Interviewer: The target is ClpS, the bacterial adapter that delivers substrates to a Clp protease. The site is a mostly helical patch beside a short loop.

Target sequence: MTDERERDWPGSDYLVAPSKPELKQPPKYRVIMLNDDYTPMEFVVEVLEKLFDMGRERATRTMLQVHTEGSALCGIFTYEIAEAKVEQVNSYAQHHGHPLQCTMEQE

Starting antibody Fv, numbered sequentially along each chain: VH: QVQLVQSGAEVKKPGSSVKVSCKASGGSISKAPINWVRQAPGQGLEWMGGIFLLKDKINYAQKFQGRVTITADKSTSTAYMELSSLRSEDTAVYYCARDVDDPGGHFTSMGVWGQGTTVTVSS VL: QSVLTQPPSASGTPGQRVTISCSGSSSNIGKDIVNWYQQLPGTAPKLLIYDDDIRPSGVPDRFSGSKSGTSASLAISGLQSEDEADYYCAAWDSSLDAAVFGGGIKLTVL

This is the structural model for those sequences.
């Protein structure tokens, strides 16, 4: 069973169960990008486009929000996907010599 | 407060060119994209291209590539669109439009529009 | 033959809520922002909604935008006679590298 159930509805979780499982949306996690004074704006836009599949206009607005507000939401995911996104951003940035980081927090 | 004022209506013969101007007042033409959009009589909106001087970027819709040239002059705060090899189906109102202020990108959020320039192509 | 698909017309009566739809694809609405324009007869278009759901200053709060998947909607609550106009959705399309518009929808207030 896969999770097309990222929507609001009552309930709980997964499930190989003899009872009728109460379907519950998994906890969701926000992936947050943090500002720093060193990472180029162009690199931030590239990360948002490639790792978060943002269109160019959305990526640019998100980058500006990171710059002006100190952080911005990049997406909302299940725990495992959010953790992977954080690791991908931090590793990709480090590989290119930038201090750019994401964190995650439960929604 | 930015206002866009376009040049006046034009009547052109097939095969000629037209150059429409778009003068900005109350703001700079370099800090947000300037787009060109046309509307044939009774038809919908059609994006032709745009220029973002701050980023040295010009984009053209594929349909107009090779016939349209978009330029701008910072010293006069004026953008231009030139359409060549005119045909009767190029009869339309031509608008310039400036995106909402955003230093970072190619936005299609056209917050300020010129009054439009009617171009009639007839033989 | 618009890249974004809108029905050609819609209607409502004063005071009703109407919803105007716009269908796109993963190369435009599915990954990028949606804007909405209102065009009154004989006038230039006016930005009504940008960044999916943000109203510019001066646009009444009875206009609202939303997006789900590759589709977007403009809702008009408390419909008024001055809302009779053409409405266009627009987005950037990454495969065409261009701004694209819906074909427009004529809203009639009965």

Designer: Every structure and every shift in binding here is computed, with no measurement to confirm it.

Interviewer: The first variant pairs heavy-chain D102F and P103F in CDR-H3. Asp102 grazes target Arg61 and Leu64, and Pro103 rests on that leucine. What happens?

Designer: Predicted affinity decreases, and no reliable pose emerges. Two aromatic rings may crowd the loop, or losing proline may loosen it.

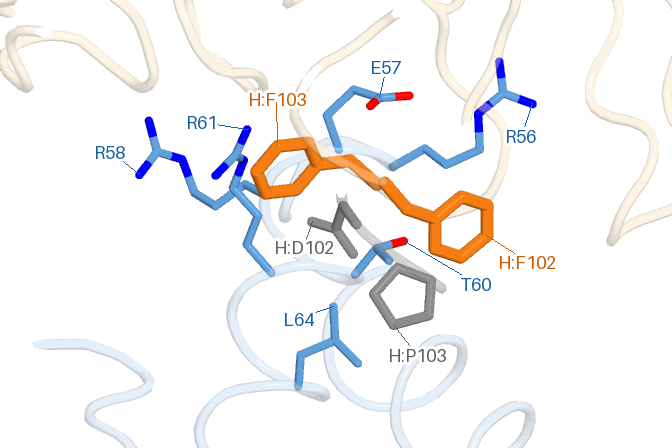
Heavy-chain D102F and P103F overlaid on the earlier pose near target Arg61 and Leu64, with old side chains gray, new ones orange and target residues blue. The close-ups each come from a single predicted structure, whose polar contacts are dashed; some don't hold up in repeat predictions, and the text doesn't count them.

Interviewer: What about heavy-chain F107L with light-chain K31E? Phe107's backbone hydrogen-bonds to target Glu57, while Lys31 has a salt bridge to target Asp53 and a backbone bond to target Gly55.

Designer: The pair underperforms in silico. Its placement is uncertain, but glutamate would plausibly repel the aspartate that lysine attracts.

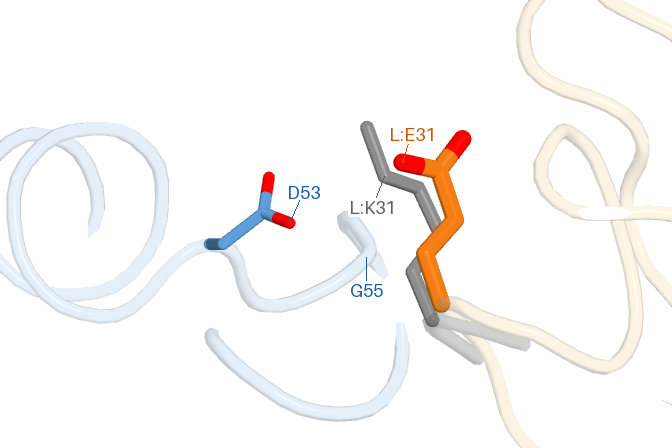
Light-chain K31E overlaid on the earlier pose beside target Asp53 and Gly55.

Interviewer: Light-chain Ile33 lies against target Glu57, Arg58 and Arg61. How does I33D fare?

Designer: It is predicted to impair binding, with no dependable pose. Even charged side chains have nonpolar stems, which isoleucine probably covers better than aspartate can.

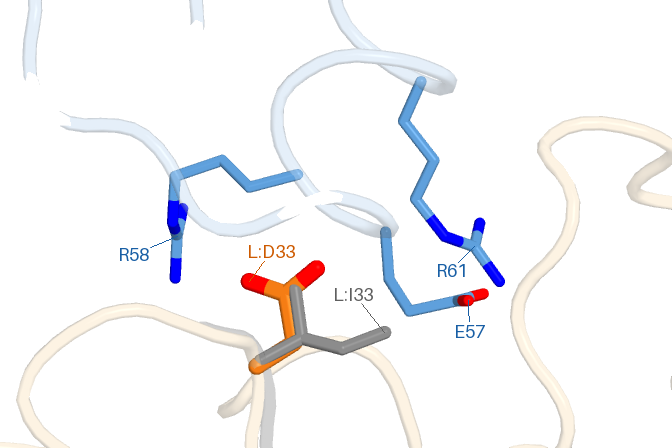
Light-chain I33D overlaid on the earlier pose among target Glu57, Arg58 and Arg61.

Interviewer: Light-chain K31P and D52G replace the salt-bridge partners of target Asp53 and Arg58. What follows?

Designer: This is a poorer predicted binder, and its contacts are unresolved. Losing both charge pairs could explain it, as could proline constraining CDR-L1.

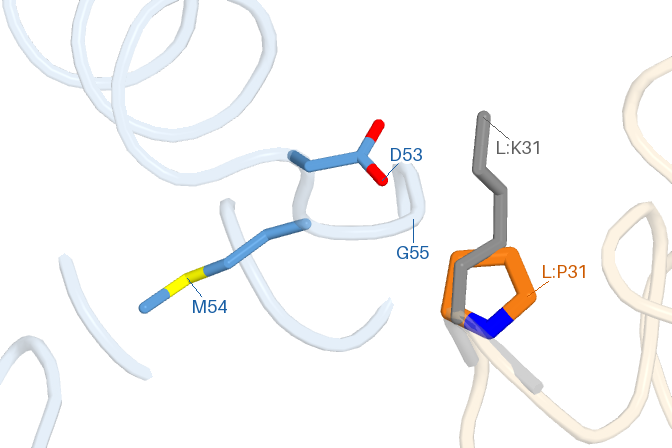
Light-chain K31P overlaid on the earlier pose near target Asp53, Met54 and Gly55.

Interviewer: Light-chain Asp32 hydrogen-bonds to the backbone of target Arg56, Glu57 and Arg58. What if D32W accompanies heavy-chain F107N, also next to Glu57?

Designer: The combination is predicted to be harmful and yields no clear pose. Aspartate suits the exposed backbone NH groups at the start of a helix, a role tryptophan probably cannot fill, though either replacement could contribute.

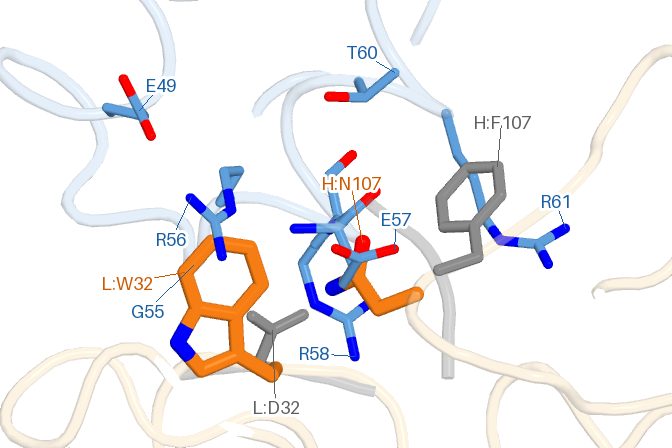
Light-chain D32W and heavy-chain F107N overlaid on the earlier pose around target Arg56, Glu57 and Arg58.

Interviewer: And light-chain D32R alone, facing that same backbone?

Designer: Predicted affinity falls, so the start remains the running best. There is no trustworthy pose, but arginine's side chain donates hydrogen bonds where this spot seems to need an acceptor.

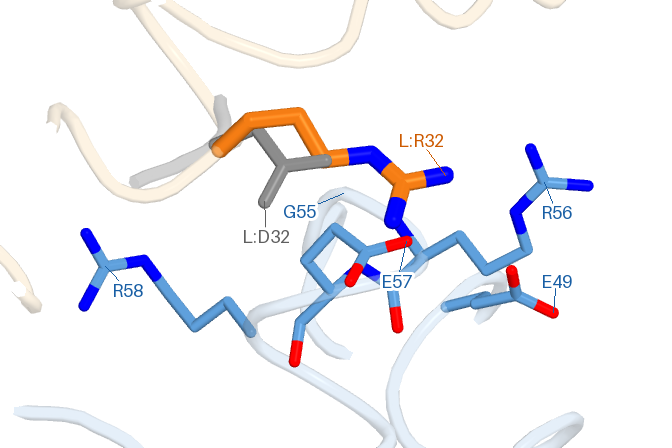
Light-chain D32R overlaid on the earlier pose near target Gly55 through Arg58.

Interviewer: Next come heavy-chain K57R and G104W. Lys57 has no lasting contact, and Gly104 only brushes target Thr60 and Leu64.

Designer: Predicted affinity increases, and both enter the running best. Trp104 covers target Met41, Thr60, Met63 and Leu64, while Arg57 leans on target Arg56 despite their like charges. Heavy-chain His106 gains a bond to target Glu57's backbone, and light-chain Asp52 loses its salt bridge. Burying nonpolar surface may help in this setting, but neither replacement is tested alone.

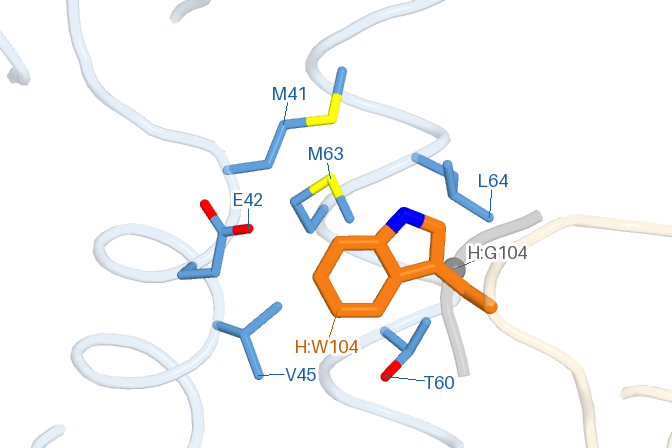
Heavy-chain G104W with target Met41, Thr60, Met63 and Leu64.

Interviewer: On that background, what of light-chain D32S and W92G? Asp32 holds the target backbone, and Trp92 lies against target Glu57.

Designer: Predicted affinity decreases sharply, with no settled pose. Serine may cap the helix less well, and glycine leaves nothing to cover the glutamate.

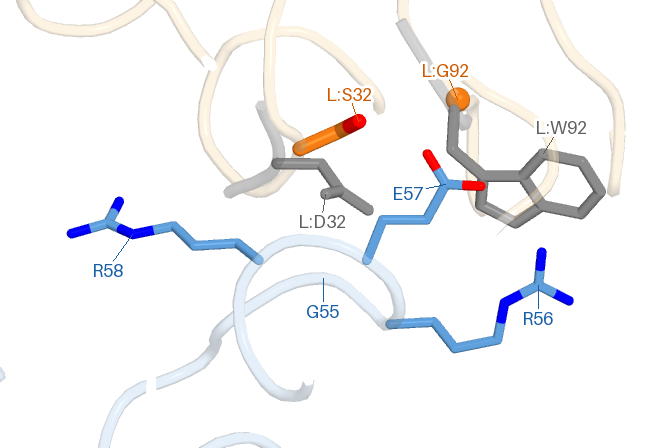
Light-chain D32S and W92G overlaid on the earlier pose near target Gly55 through Arg58.

Interviewer: Heavy-chain Thr108 bonds to target Glu57 through backbone and side chain, while light-chain Gly30 has no stable contact. What do T108V and G30A do?

Designer: They make a far poorer predicted binder that cannot be placed reliably. Valine may sit badly against a carboxylate, or alanine may distort CDR-L1 where glycine allows a turn.

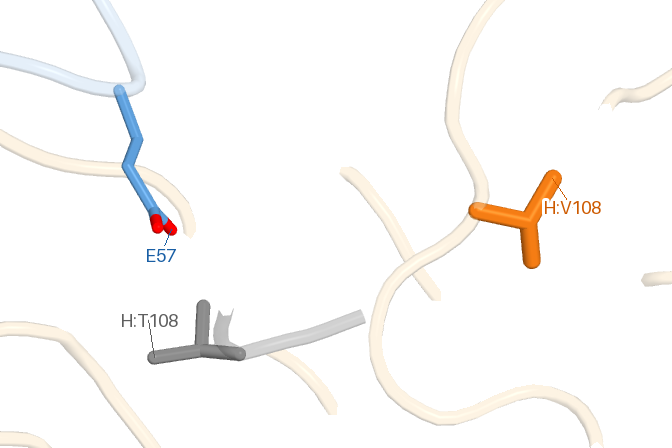
Heavy-chain T108V overlaid on the earlier pose beside target Glu57.

Interviewer: Light-chain I33V shortens the side chain touching target Glu57 and Arg58. How does it compare?

Designer: It underperforms badly in silico and lacks a convincing pose. Isoleucine's reach may matter, but the contacts don't explain so large an effect from one carbon.

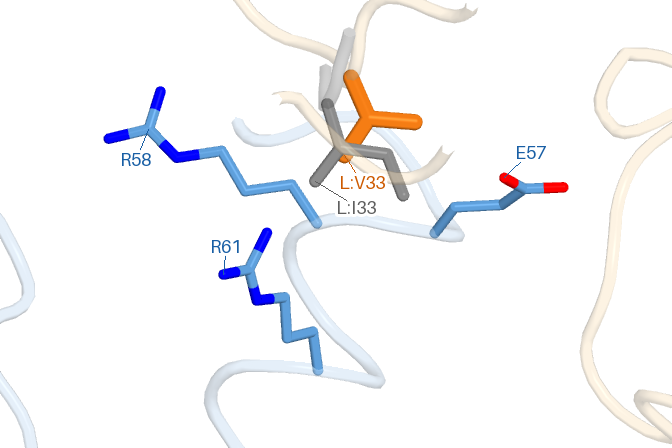
Light-chain I33V with target Glu57, Arg58 and Arg61.

Interviewer: What about heavy-chain R57L and W104R, changing the residues on target Arg56 and the Met41 to Leu64 patch, respectively?

Designer: They are predicted to impair binding severely. The geometry is unresolved, though putting a charge on that largely nonpolar patch is a plausible cost.

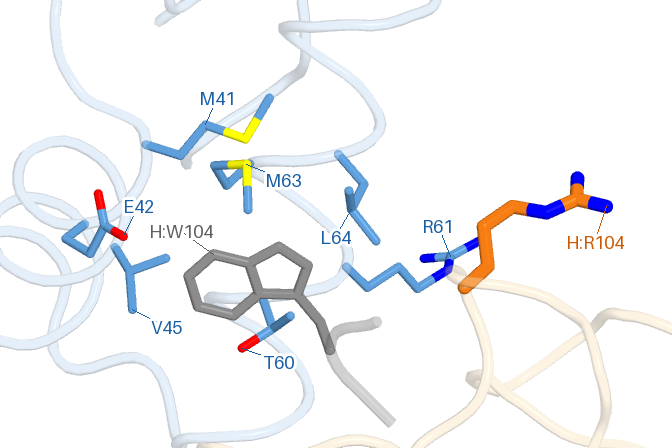
Heavy-chain W104R overlaid on the earlier pose near target Met41, Met63 and Leu64.

Interviewer: Heavy-chain His106 touches target Glu57 and bonds to its backbone. What does H106T do?

Designer: Predicted affinity increases greatly, making this the running best. Thr106 contacts target Glu57 and Arg61 and hydrogen-bonds to the latter. Target Arg58 gains a bond with light-chain Asp32's backbone and recovers its bridge to light-chain Asp52. Removing the ring may let both chains seat better.

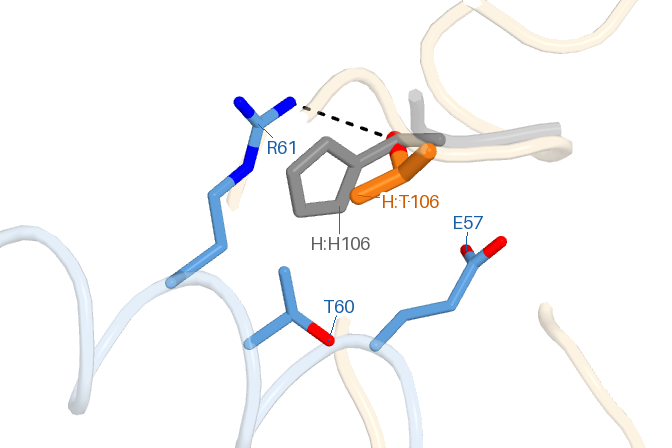
Heavy-chain H106T with target Glu57, Thr60 and Arg61.

Interviewer: Then heavy-chain T106L and F107D change that threonine and its neighbour, whose backbone bonds to target Glu57.

Designer: Predicted binding is about the same, and neither is kept. Leu106 rests against target Glu57, Thr60 and Arg61, suggesting threonine's hydrogen bond is dispensable here. Asp107 keeps the backbone bond and bridges to target Arg56, perhaps offset by repulsion from Glu57.

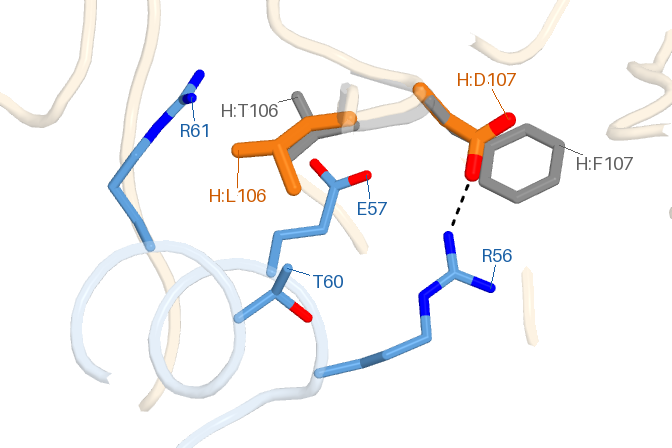
Heavy-chain T106L and F107D with target Arg56, Glu57, Thr60 and Arg61.

Interviewer: How about heavy-chain K55L with light-chain S94N? Lys55 forms a salt bridge with target Glu42, and Ser94 has no consistent partner.

Designer: The pair outperforms in silico and becomes the running best. Leu55 only skims the target, while Asn94 meets target Gly55 and bonds to target Arg56's backbone. Heavy-chain Phe52, Leu54 and Trp104 gain contacts with target Thr60, Met41 and His67, respectively, though some contacts elsewhere lapse. Either the new bond or closer heavy-chain packing could be responsible.

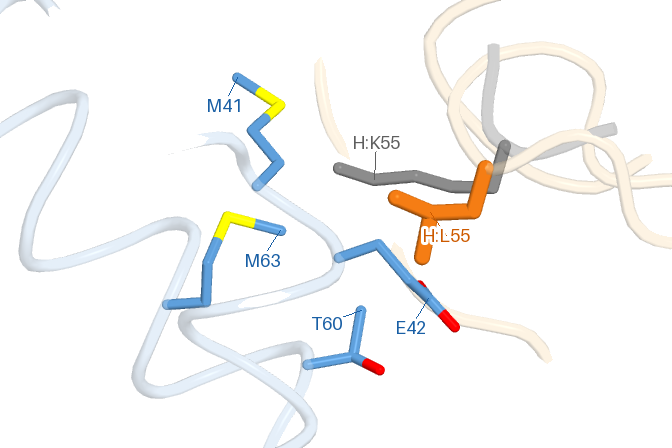
Heavy-chain K55L, with the old binder overlaid on the new pose, near target Met41, Glu42, Thr60 and Met63.

Interviewer: Heavy-chain Arg57 still sits against target Arg56. What does R57N bring?

Designer: It is predicted to be harmless but is not carried forward. Asn57 hardly reaches that arginine, so lost packing and relieved repulsion may cancel.

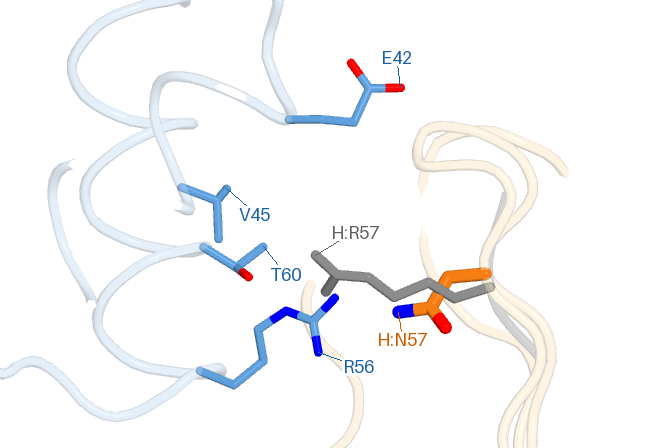
Heavy-chain R57N with target Glu42, Val45, Arg56 and Thr60.

Interviewer: And heavy-chain W104G with T108G? Trp104 now covers target Met41, Leu64, His67 and Thr68, and Thr108 still bonds to target Glu57.

Designer: Predicted affinity barely moves, so the running best stands. Both glycines give up nearly all contact, but salt bridges form from heavy-chain Arg57 to target Glu57 and from light-chain Asp51 to target Arg61. These may compensate, and neither old side chain appears essential on this background.

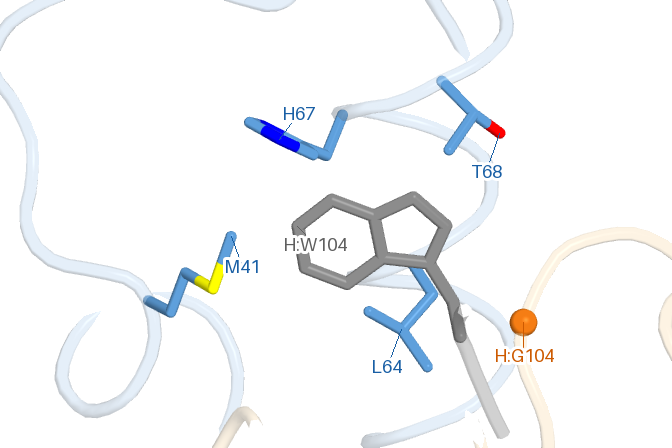
Heavy-chain W104G with target Met41, Leu64, His67 and Thr68.

Interviewer: What about heavy-chain R57G, removing the side chain next to target Arg56?

Designer: It is a comparable predicted binder and is not adopted. Gly57 makes no persistent contact, suggesting arginine adds little overall here.

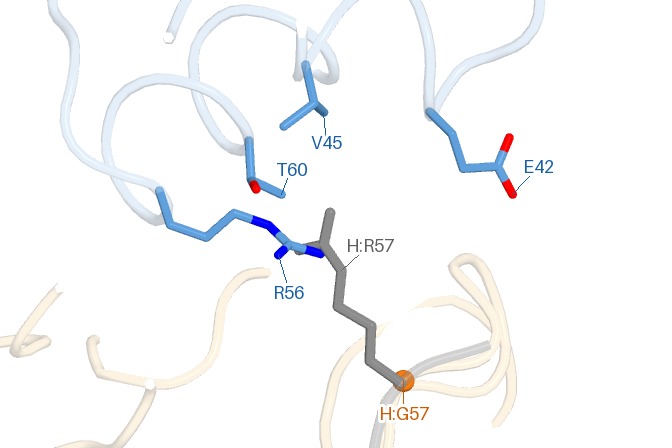
Heavy-chain R57G with target Glu42, Val45, Arg56 and Thr60.

Interviewer: Which design is best overall?

Designer: The one carrying heavy-chain K55L, K57R, G104W and H106T with light-chain S94N. It is a far better predicted binder than the start, with a confidently modelled interface.

Its sequence: VH: QVQLVQSGAEVKKPGSSVKVSCKASGGSISKAPINWVRQAPGQGLEWMGGIFLLLDRINYAQKFQGRVTITADKSTSTAYMELSSLRSEDTAVYYCARDVDDPWGTFTSMGVWGQGTTVTVSS VL: QSVLTQPPSASGTPGQRVTISCSGSSSNIGKDIVNWYQQLPGTAPKLLIYDDDIRPSGVPDRFSGSKSGTSASLAISGLQSEDEADYYCAAWDNSLDAAVFGGGIKLTVL

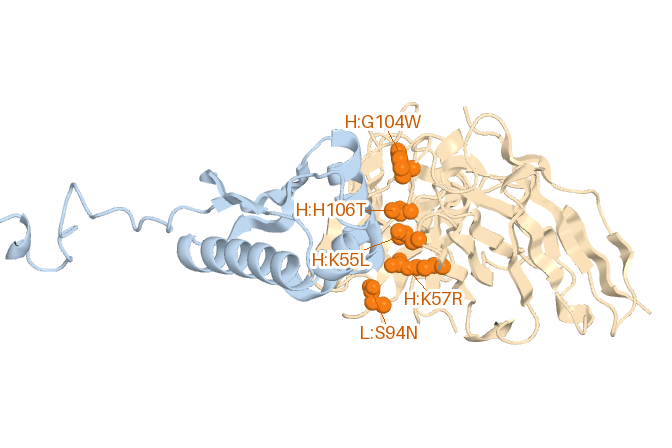
The final complex, with the target pale blue, the binder pale orange and side chains that differ from the start as orange spheres.

Interviewer: So what does this target want from a binder?

Designer: The predictions favor a close fit around target Glu57, Arg58 and Arg61. On the light chain, that means a small hydrogen-bond acceptor, Asp32, at the start of the helix and the full nonpolar reach of Ile33. Light-chain Lys31 and Asp52 for charge pairing, Trp92 for packing and Asn94 for a bond to the target backbone are also favored, though only on evidence from paired replacements.

On the heavy chain, the predictions clearly prefer threonine to histidine at 106, with Asp99, Asp101 and Ser109 also engaging target Arg61. Heavy-chain Leu55 and Trp104 suit the nonpolar patch, although the tryptophan can go when Thr108 also becomes glycine, and position 57 is permissive. The models argue against bulk or positive charge at light-chain 32 and a shorter or acidic residue at light-chain 33. Less certainly, they disfavor glutamate or proline at light-chain 31, arginine at heavy-chain 104, phenylalanines at heavy-chain 102 and 103, and heavy-chain Val108 combined with light-chain Ala30.